Sequence changes in a minibinder against a DUF4251 protein

The target was a DUF4251 domain-containing protein from Parapedobacter pyrenivorans, possibly just one domain of it. Its binding site was a face of β-strands, part greasy and part polar, bordered by loops.

Target sequence: MTKTMNTMKNLFGLLLLAGGLSCSSNSNRPDDDLPSEAFLLVRGDVSLTATHINAFGASLPGGAGFVASIVGKGESTFPSLNIDIHPFNNETGSHTFTKGSNGHIAINVAANTDGYYTTDEIGAGGTVTITKVYKRGVYSLLAGTFEATLVNPNNDEDIIRISGEFQDTAYPDY

Starting binder: MTFKEAVKEVAKEFGYPEDSYRVIAVANMYYSLLRILEKTGSTEESLEKVKRIARKEWERIPEE

Backbone model:
């Protein structure tokens, strides 16, 4: 399921041995159990009702541990939210981020350098609380809430505050 | 590396504009994983896995 699309070939397609095909949606739909109710909301100085939510889990070599990563956006490219939980133990609980934490919360509101805000700065910080971790068919899913004070790395007086939640977000293991 | 530098790398790798949804979404993830490797210590193996994940996410994310 997580290997879904017709390959969009790139210059390194031959070097990428993982291969994948996007198929028609008819009788061989392995996504029958995928929740359609996934949502992600951001409130505060930036508002976002996500219509696209992409998440994954991955074990990083060299003892770096497991990360769960979530990206959400609406119909426009911006705003775009990113939440990284590292390390993640596939359990409910809270994760707090400050400057220097491996995980973070970040949001992009524009393409230029003045449009990026993160918990990985002095004066910033945030918490993600995972409220559910569960399976539905072959999918591992997350739900949680978050709140954050985010700082623009290029201007430490440029600060935004957000909060929000996500639900039924599949995070396939890569 | 900065987020802007990660955006430029992803845009160049896939031949898309830096302000496209697909580039921004993949760059968020790519940059986040690179940040983690900077703090935990990167190896050739870990960098290759991060690039492999970025390519997988590129395939999952619609162009718009």
């Amino acid at each position: 399921m997580t290997k879904t699309m017709n390959t969009m070939k790139n210059l390194f397609g031959l070097l990428l041995l993982a291969g994948g095909l996007s198929c028609s949606s008819n009788s061989n739909r392995p996504d029958d159990d995928l929740p359609s109710e996934a949502f992600l909301l951001v409130r505060g100085d930036v508002s976002l009702t996500a219509t696209h939510i992409n998440a994954f889990g991955a074990s990083l070599p060299g003892g770096a541990g497991f990360v769960a990563s979530i990206v959400g956006k609406g119909e426009s490219t911006f705003p775009s939210l990113n939440i990284d939980i590292h390390p993640f133990n596939n359990e409910t609980g809270s994760h707090t981020f400050t400057k220097g934490s491996n995980g973070h919360i970040a949001i992009n509101v524009a393409a230029n350098t003045d449009g990026y805000y993160t918990t990985d700065e002095i004066g910033a910080g945030g918490t993600v609380t995972i409220t559910k971790v569960y399976k539905r068919g072959v999918y591992s899913l997350l739900a949680g809430t978050f709140e954050a004070t985010l700082v623009n790395p290029n201007n430490d007086e440029d600060i935004i505050r957000i909060s929000g939640e996500f639900q039924d977000t599949a995070y396939p293991d890569y | 590396m900065t987020f802007k530098e990660a955006v430029k790398e992803v845009a160049k790798e896939f031949g898309y504009p830096e302000d496209s949804y697909r580039v921004i979404a993949v760059a968020n993830m790519y940059y986040s994983l690179l940040r983690i490797l900077e703090k935990t210590g990167s190896t050739e193996e870990s960098l290759e896995k991060v690039k492999r994940i970025a390519r997988k996410e590129w395939e999952r994310i619609p162009e718009e």

The 64-residue binder had three helices, with helix 2 lying across the site. All structures came from modelling, and every effect on binding was estimated from those models rather than measured. Each round made replacements in the template, meaning the best design so far.

Round 1. R22E and E59R left predicted affinity about unchanged. Neither position, in helices 2 and 3 respectively, had steadily touched the target. In a shifted pose, E22 lay against target K3 and R59 grazed target N6 and K9, apparently to little effect. The starting design remained the template.

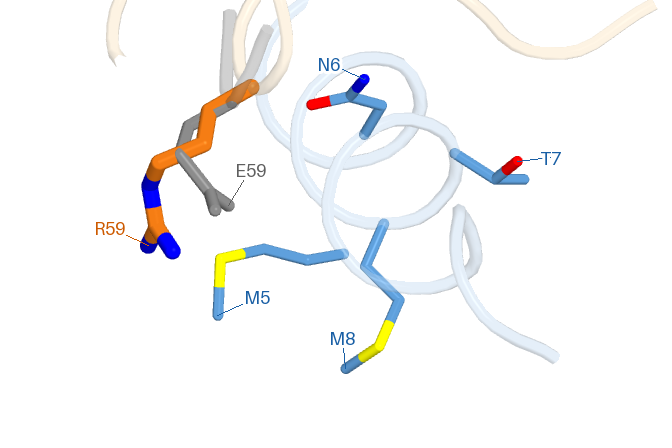
E59R near target M5, N6, T7 and M8, with the old side chain gray, the new one orange and target residues blue. Only one of the repeated predictions is pictured each time, with dashes for its possible hydrogen bonds; a bond that most other predictions lack is treated as absent in the text.

Round 2. With F3Q, I36S, K56F and E59M, predicted binding was weaker. In helix 2, I36 had packed against target V67, H86 and N102; serine kept only H86, with a hydrogen bond. Q3 in helix 1 lost target N108, while the new phenylalanine added target L16 and M59 made only glancing contact. The pose moved, and lost nonpolar bulk at 3 and 36 may have outweighed the gains. The template stayed.

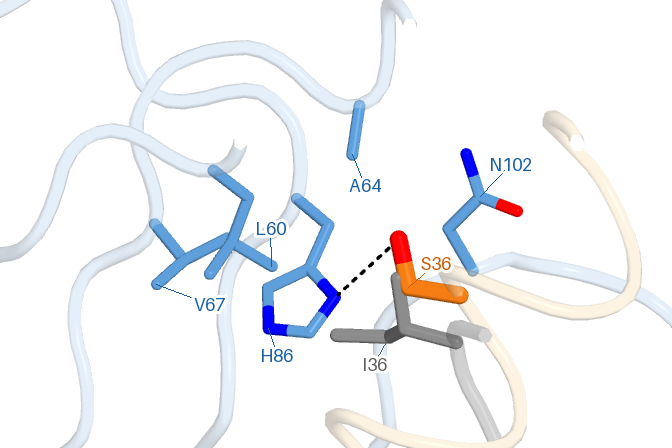
I36S among target L60, A64, V67, H86 and N102.

Round 3. R35H, K49V, R55M and I61V scored far below the template and were dropped. R35 in helix 2 had hydrogen-bonded to target H104 and the backbone of S101 and N102, and formed a salt bridge with D120. K49 in helix 3 had bonded to the backbone of target S59 and Y174. Shorter side chains probably could not span these gaps, though the variant had no reliable pose to inspect.

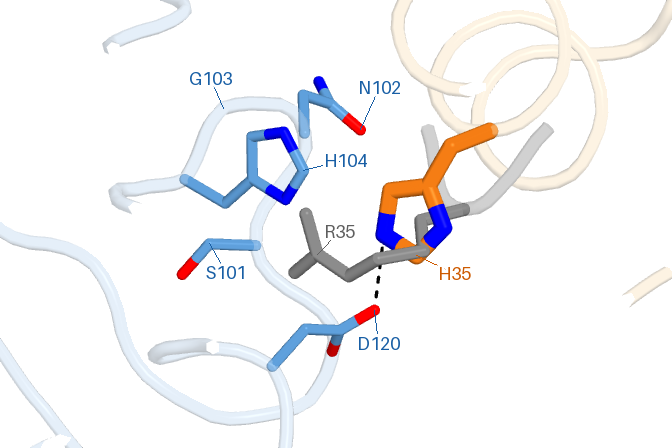
R35H beside target S101, N102, G103, H104 and D120.

Round 4. K56I and E59D increased predicted affinity. In helix 3, isoleucine packed against target Y174 as lysine had, and position 59 still had no steady partner. Binder K51 gained a contact with target F12. An uncharged side chain might suit the tyrosine ring, but the contacts did not clearly explain the gain. This design became the template.

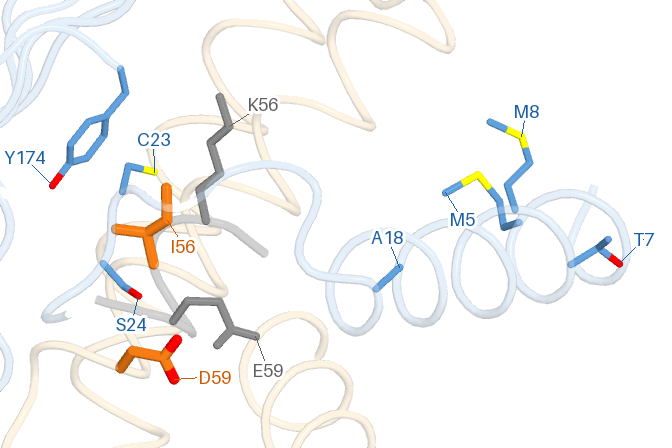
K56I and E59D with target M5, T7, M8, A18, C23, S24 and Y174.

Round 5. The modelled interface improved with S20N, M29I and T40N. In helix 2, I29 kept methionine's contact with target F56 and added V71, a natural partner for a branched hydrocarbon. N40 stayed against target A64 and gained a hydrogen bond to N102, while N20, in a loop, had no lasting contact. Elsewhere, binder I36 reached target L60, although binder I24 and N28 lost target N108. All three replacements were carried forward, their individual shares unknown.

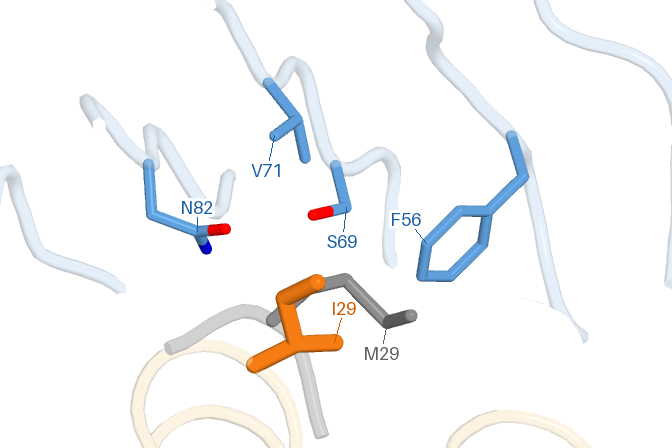
M29I beside target F56, S69, V71 and N82.

Round 6. Y21P, N28L, E48Q and E64Q together scored above the template. In helix 2, N28 had hydrogen-bonded to the backbone of target S80; leucine instead packed against S80, N82 and Y116, perhaps covering this polar and aromatic patch more fully. Proline, near the start of that helix, met target F78 where tyrosine had met T77. Neither glutamine held a steady contact, so a salt bridge from binder E48 to target K9 disappeared. The four replacements entered the template.

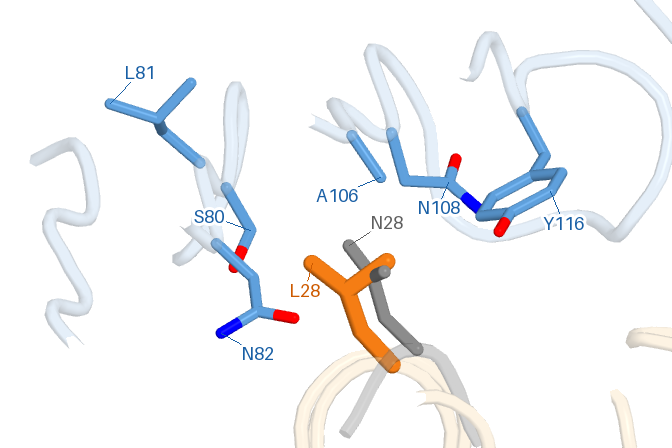
N28L among target S80, L81, N82, A106, N108 and Y116.

Round 7. Predicted affinity decreased sharply with S32V and K39P, and the pair was discarded. No dependable pose emerged. S32 had hydrogen-bonded to target N82 and D84 beside H104, where valine might have been too bulky. K39 had rested on target G100 and S101, and a proline this late in helix 2 could also have broken its backbone hydrogen bonding.

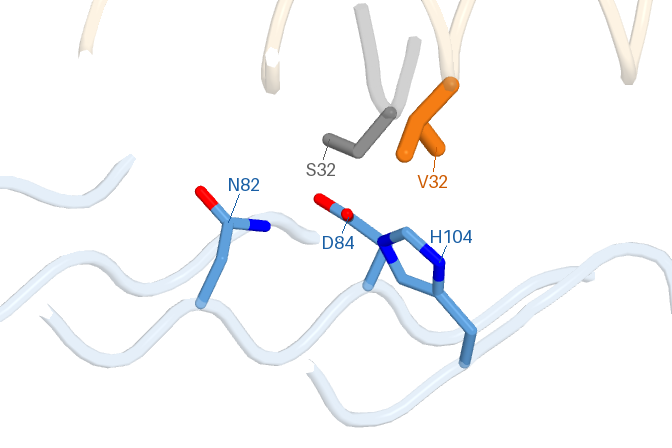
S32V facing target N82, D84 and H104.

Round 8. E13Q, Y31L and I56D were expected to reduce affinity. Position 13 stayed clear of the target, L31 packed against target Y116 as tyrosine had, and D56 added a hydrogen bond to target Y174. However, the pose shifted, costing binder I29 its contact with target V71, and binder E57 its contacts with target F56 and Y174. The new bond evidently did not compensate, and the template was retained.

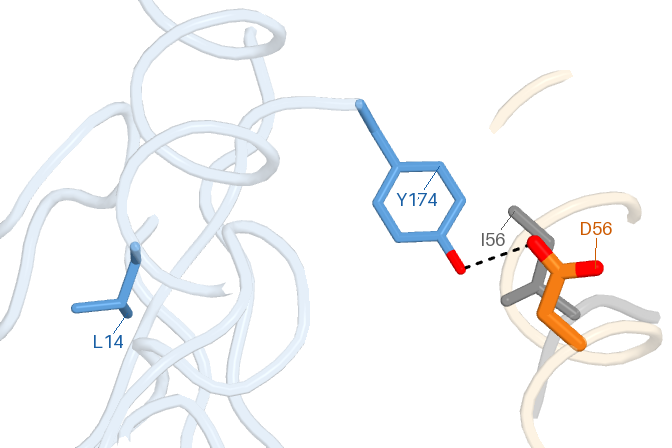
I56D near target L14 and Y174.

Round 9. The modelled interface deteriorated greatly with R35P, E45R, E57Y and I61V, and none was kept. The variant could not be placed reliably. Proline removed the arginine's bonding groups and probably distorted helix 2. In helix 3, tyrosine displaced a glutamate that had hydrogen-bonded to target N54 and Y174. Positions 45 and 61 had touched target P61 and K73, so several losses were possible.

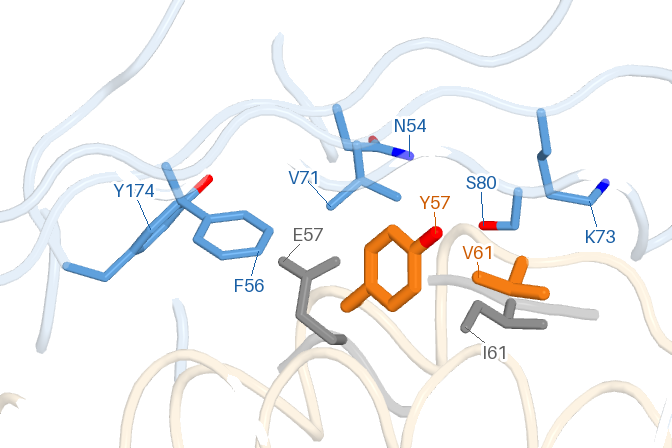
E57Y and I61V with target N54, F56, V71, K73, S80 and Y174.

Round 10. I24S and S46Y made predicted binding much weaker. I24 in helix 2 had packed against target F78 and A111, whereas serine reached only F78. In helix 3, Y46 added target L60 to the existing P61 contact, but the pose changed and binder I53 lost target Y174. Lost packing at 24 or crowding at 46 could have been responsible. The template stood.

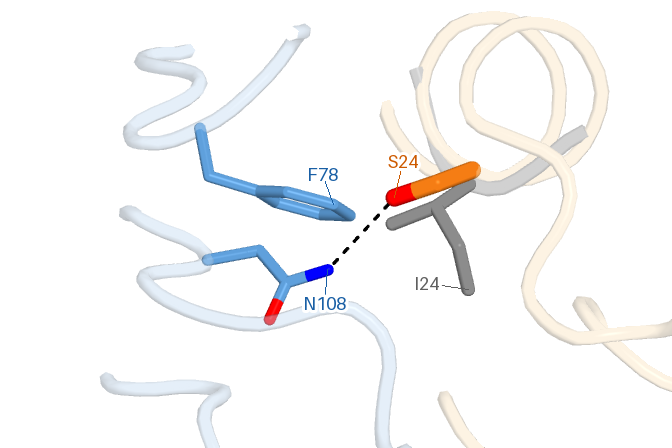
I24S near target F78 and N108, with the old binder laid onto the new pose.

Round 11. F3N, R35Y and S46D scored far below the template, which stayed in place. No trustworthy pose was found. The F3 ring had covered target N108, T113 and Y116, a surface that small, polar asparagine was unlikely to fill. Tyrosine at 35 could not form the salt bridge to target D120, and aspartate introduced a charge where serine had touched target P61.

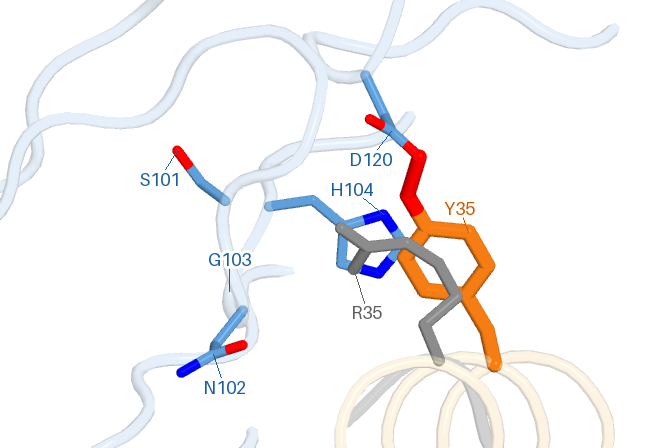
R35Y beside target S101, N102, G103, H104 and D120.

Round 12. I24L, S32T, G41R and R60K were expected to reduce affinity greatly. L24 added target N112, and loop position 41 stayed off the target. T32 hydrogen-bonded to target D84 and H104 instead of N82 and D84, while K60 kept its bond to target Y174 but lost N54. In the altered pose, binder L28 and I61 lost target S80 and K73, respectively. Threonine's extra methyl may have crowded the site, though that was not isolated. The set was dropped.

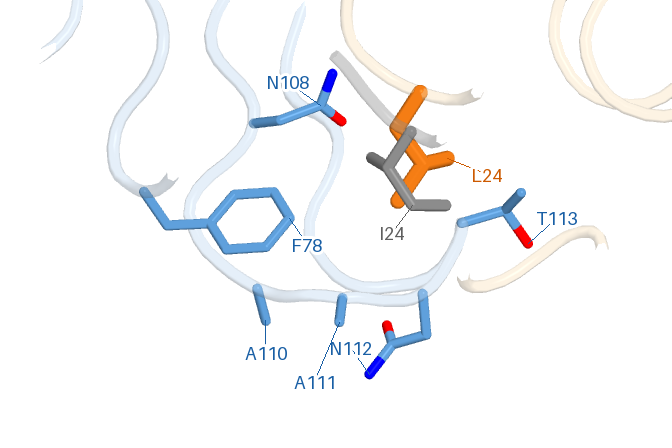
I24L with target F78, N108, A110, A111, N112 and T113.

Round 13. F3L, V7A, L33F and R35K decreased predicted affinity and were not adopted. In helix 1, L3 lost target N108 and A7 only brushed T113. F33 in helix 2 added target A58, L60 and S69, but its binder neighbours I29 and I36 lost target F56 and L60, respectively. K35 preserved the salt bridge to target D120 without arginine's other bonds, suggesting that charge alone was insufficient there.

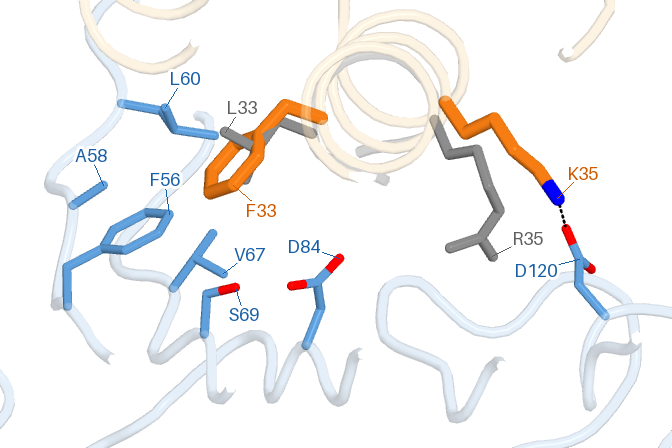
L33F and R35K with target F56, A58, L60, V67, S69, D84 and D120.

Round 14. Predicted binding was essentially the same with S32G and I56K. Glycine gave up serine's hydrogen bonds to target N82 and D84, and the restored lysine still packed against target Y174. Unless the effects cancelled, smallness mattered more than hydrogen bonding at 32, and isoleucine was not essential at 56. The template was unchanged.

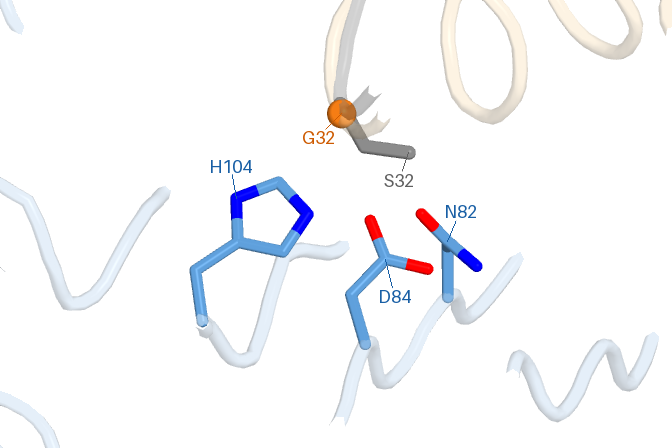
S32G facing target N82, D84 and H104.

Round 15. I24V and R60F scored level with the template. The pose shifted, with valine keeping target F78 and A111 and adding N112. Near the end of helix 3, F60 packed against target N54 but lacked arginine's hydrogen bond to Y174, which therefore seemed dispensable. Neither replacement was carried forward.

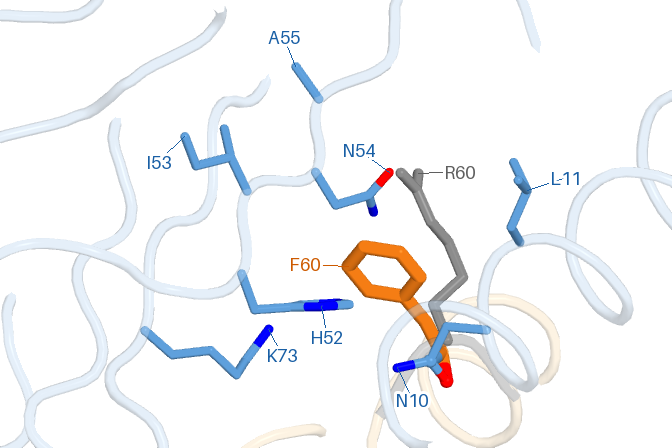
R60F with target N10, L11, H52, I53, N54, A55 and K73.

Round 16. With S32D, S46K, K49E and I56V, predicted affinity fell steeply, and the template was kept. The pose was too uncertain to read. Aspartate at 32 would have faced the like charge of target D84, and glutamate at 49 could not donate lysine's hydrogen bonds to the target backbone. A long lysine beside target P61 may have added to the cost.

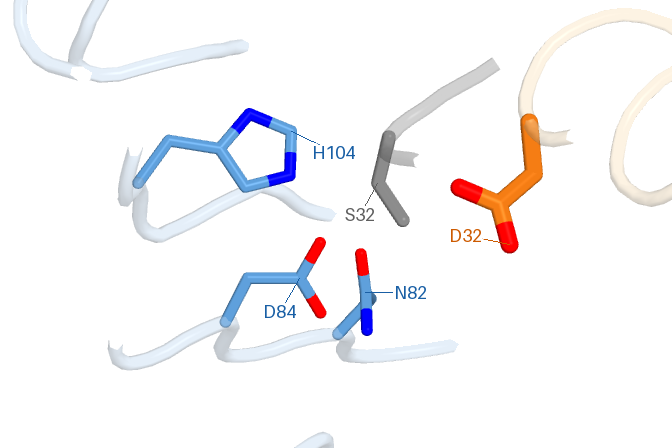
S32D near target N82, D84 and H104, with the variant laid onto the earlier design's pose.

Round 17. The modelled interface deteriorated severely with L28F and E45K. Phenylalanine kept leucine's partners and added target L81, A106, I107 and N108, while K45 touched target P61 as glutamate had. The pose moved, and binder I61 lost target K73. Broader contact had not helped, perhaps because the ring was too large or the charge reversal was unfavorable. Both replacements were discarded.

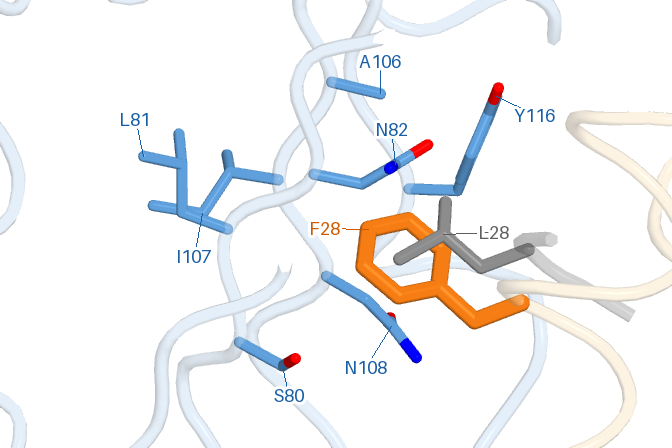
L28F among target S80, L81, N82, A106, I107, N108 and Y116.

Round 18. K4F, P21I and I36M made predicted binding far weaker and were not kept. As the pose shifted, position 4 in helix 1 moved from target T113 to A111 and N112, and position 21 from target F78 to T77. M36 lost target V67, as serine had in round 2, hinting that isoleucine's shape suited this recess.

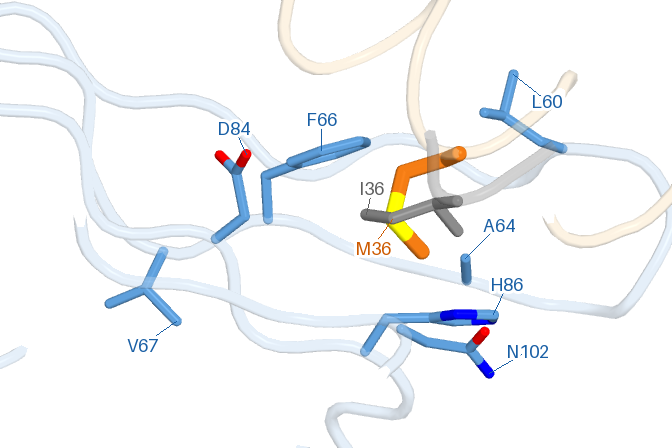
I36M among target L60, A64, F66, V67, D84, H86 and N102.

The best design was the template from round 6, which scored far above the start and had a confidently modelled interface. It carried S20N, Y21P, N28L, M29I, T40N, E48Q, K56I, E59D and E64Q.

Final binder: MTFKEAVKEVAKEFGYPEDNPRVIAVALIYYSLLRILEKNGSTEESLQKVKRIARIEWDRIPEQ

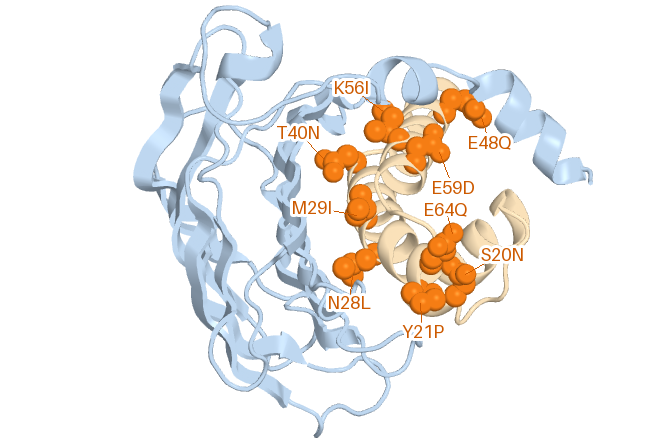
The final complex, with the target pale blue, the binder pale orange and side chains that differ from the start as orange spheres.

Because replacements always came in groups, the preferences of single positions remained inferences. The predictions favored an interface carried by helix 2, with medium-sized aliphatic side chains: I29, L33 and I36 over the target's F56, V71, V67 and L60 patch, leucine at 28 against target N82 and Y116, and isoleucine or valine at 24 against target F78. On the polar side, they favored serine or glycine at 32, facing target D84, and arginine at 35, reaching target D120 and the S101–N102 backbone. On the flanks, the best design kept F3 against target Y116, a small S46 beside target P61, and K49 and E57 hydrogen-bonded to target Y174.

The predictions argued against replacing R35, enlarging 32 or 46, placing proline late in helix 2, or substituting small polar residues at 3, 24 and 36. Larger rings at 28 and 33 touched more of the target, yet both came in designs with weaker predicted binding.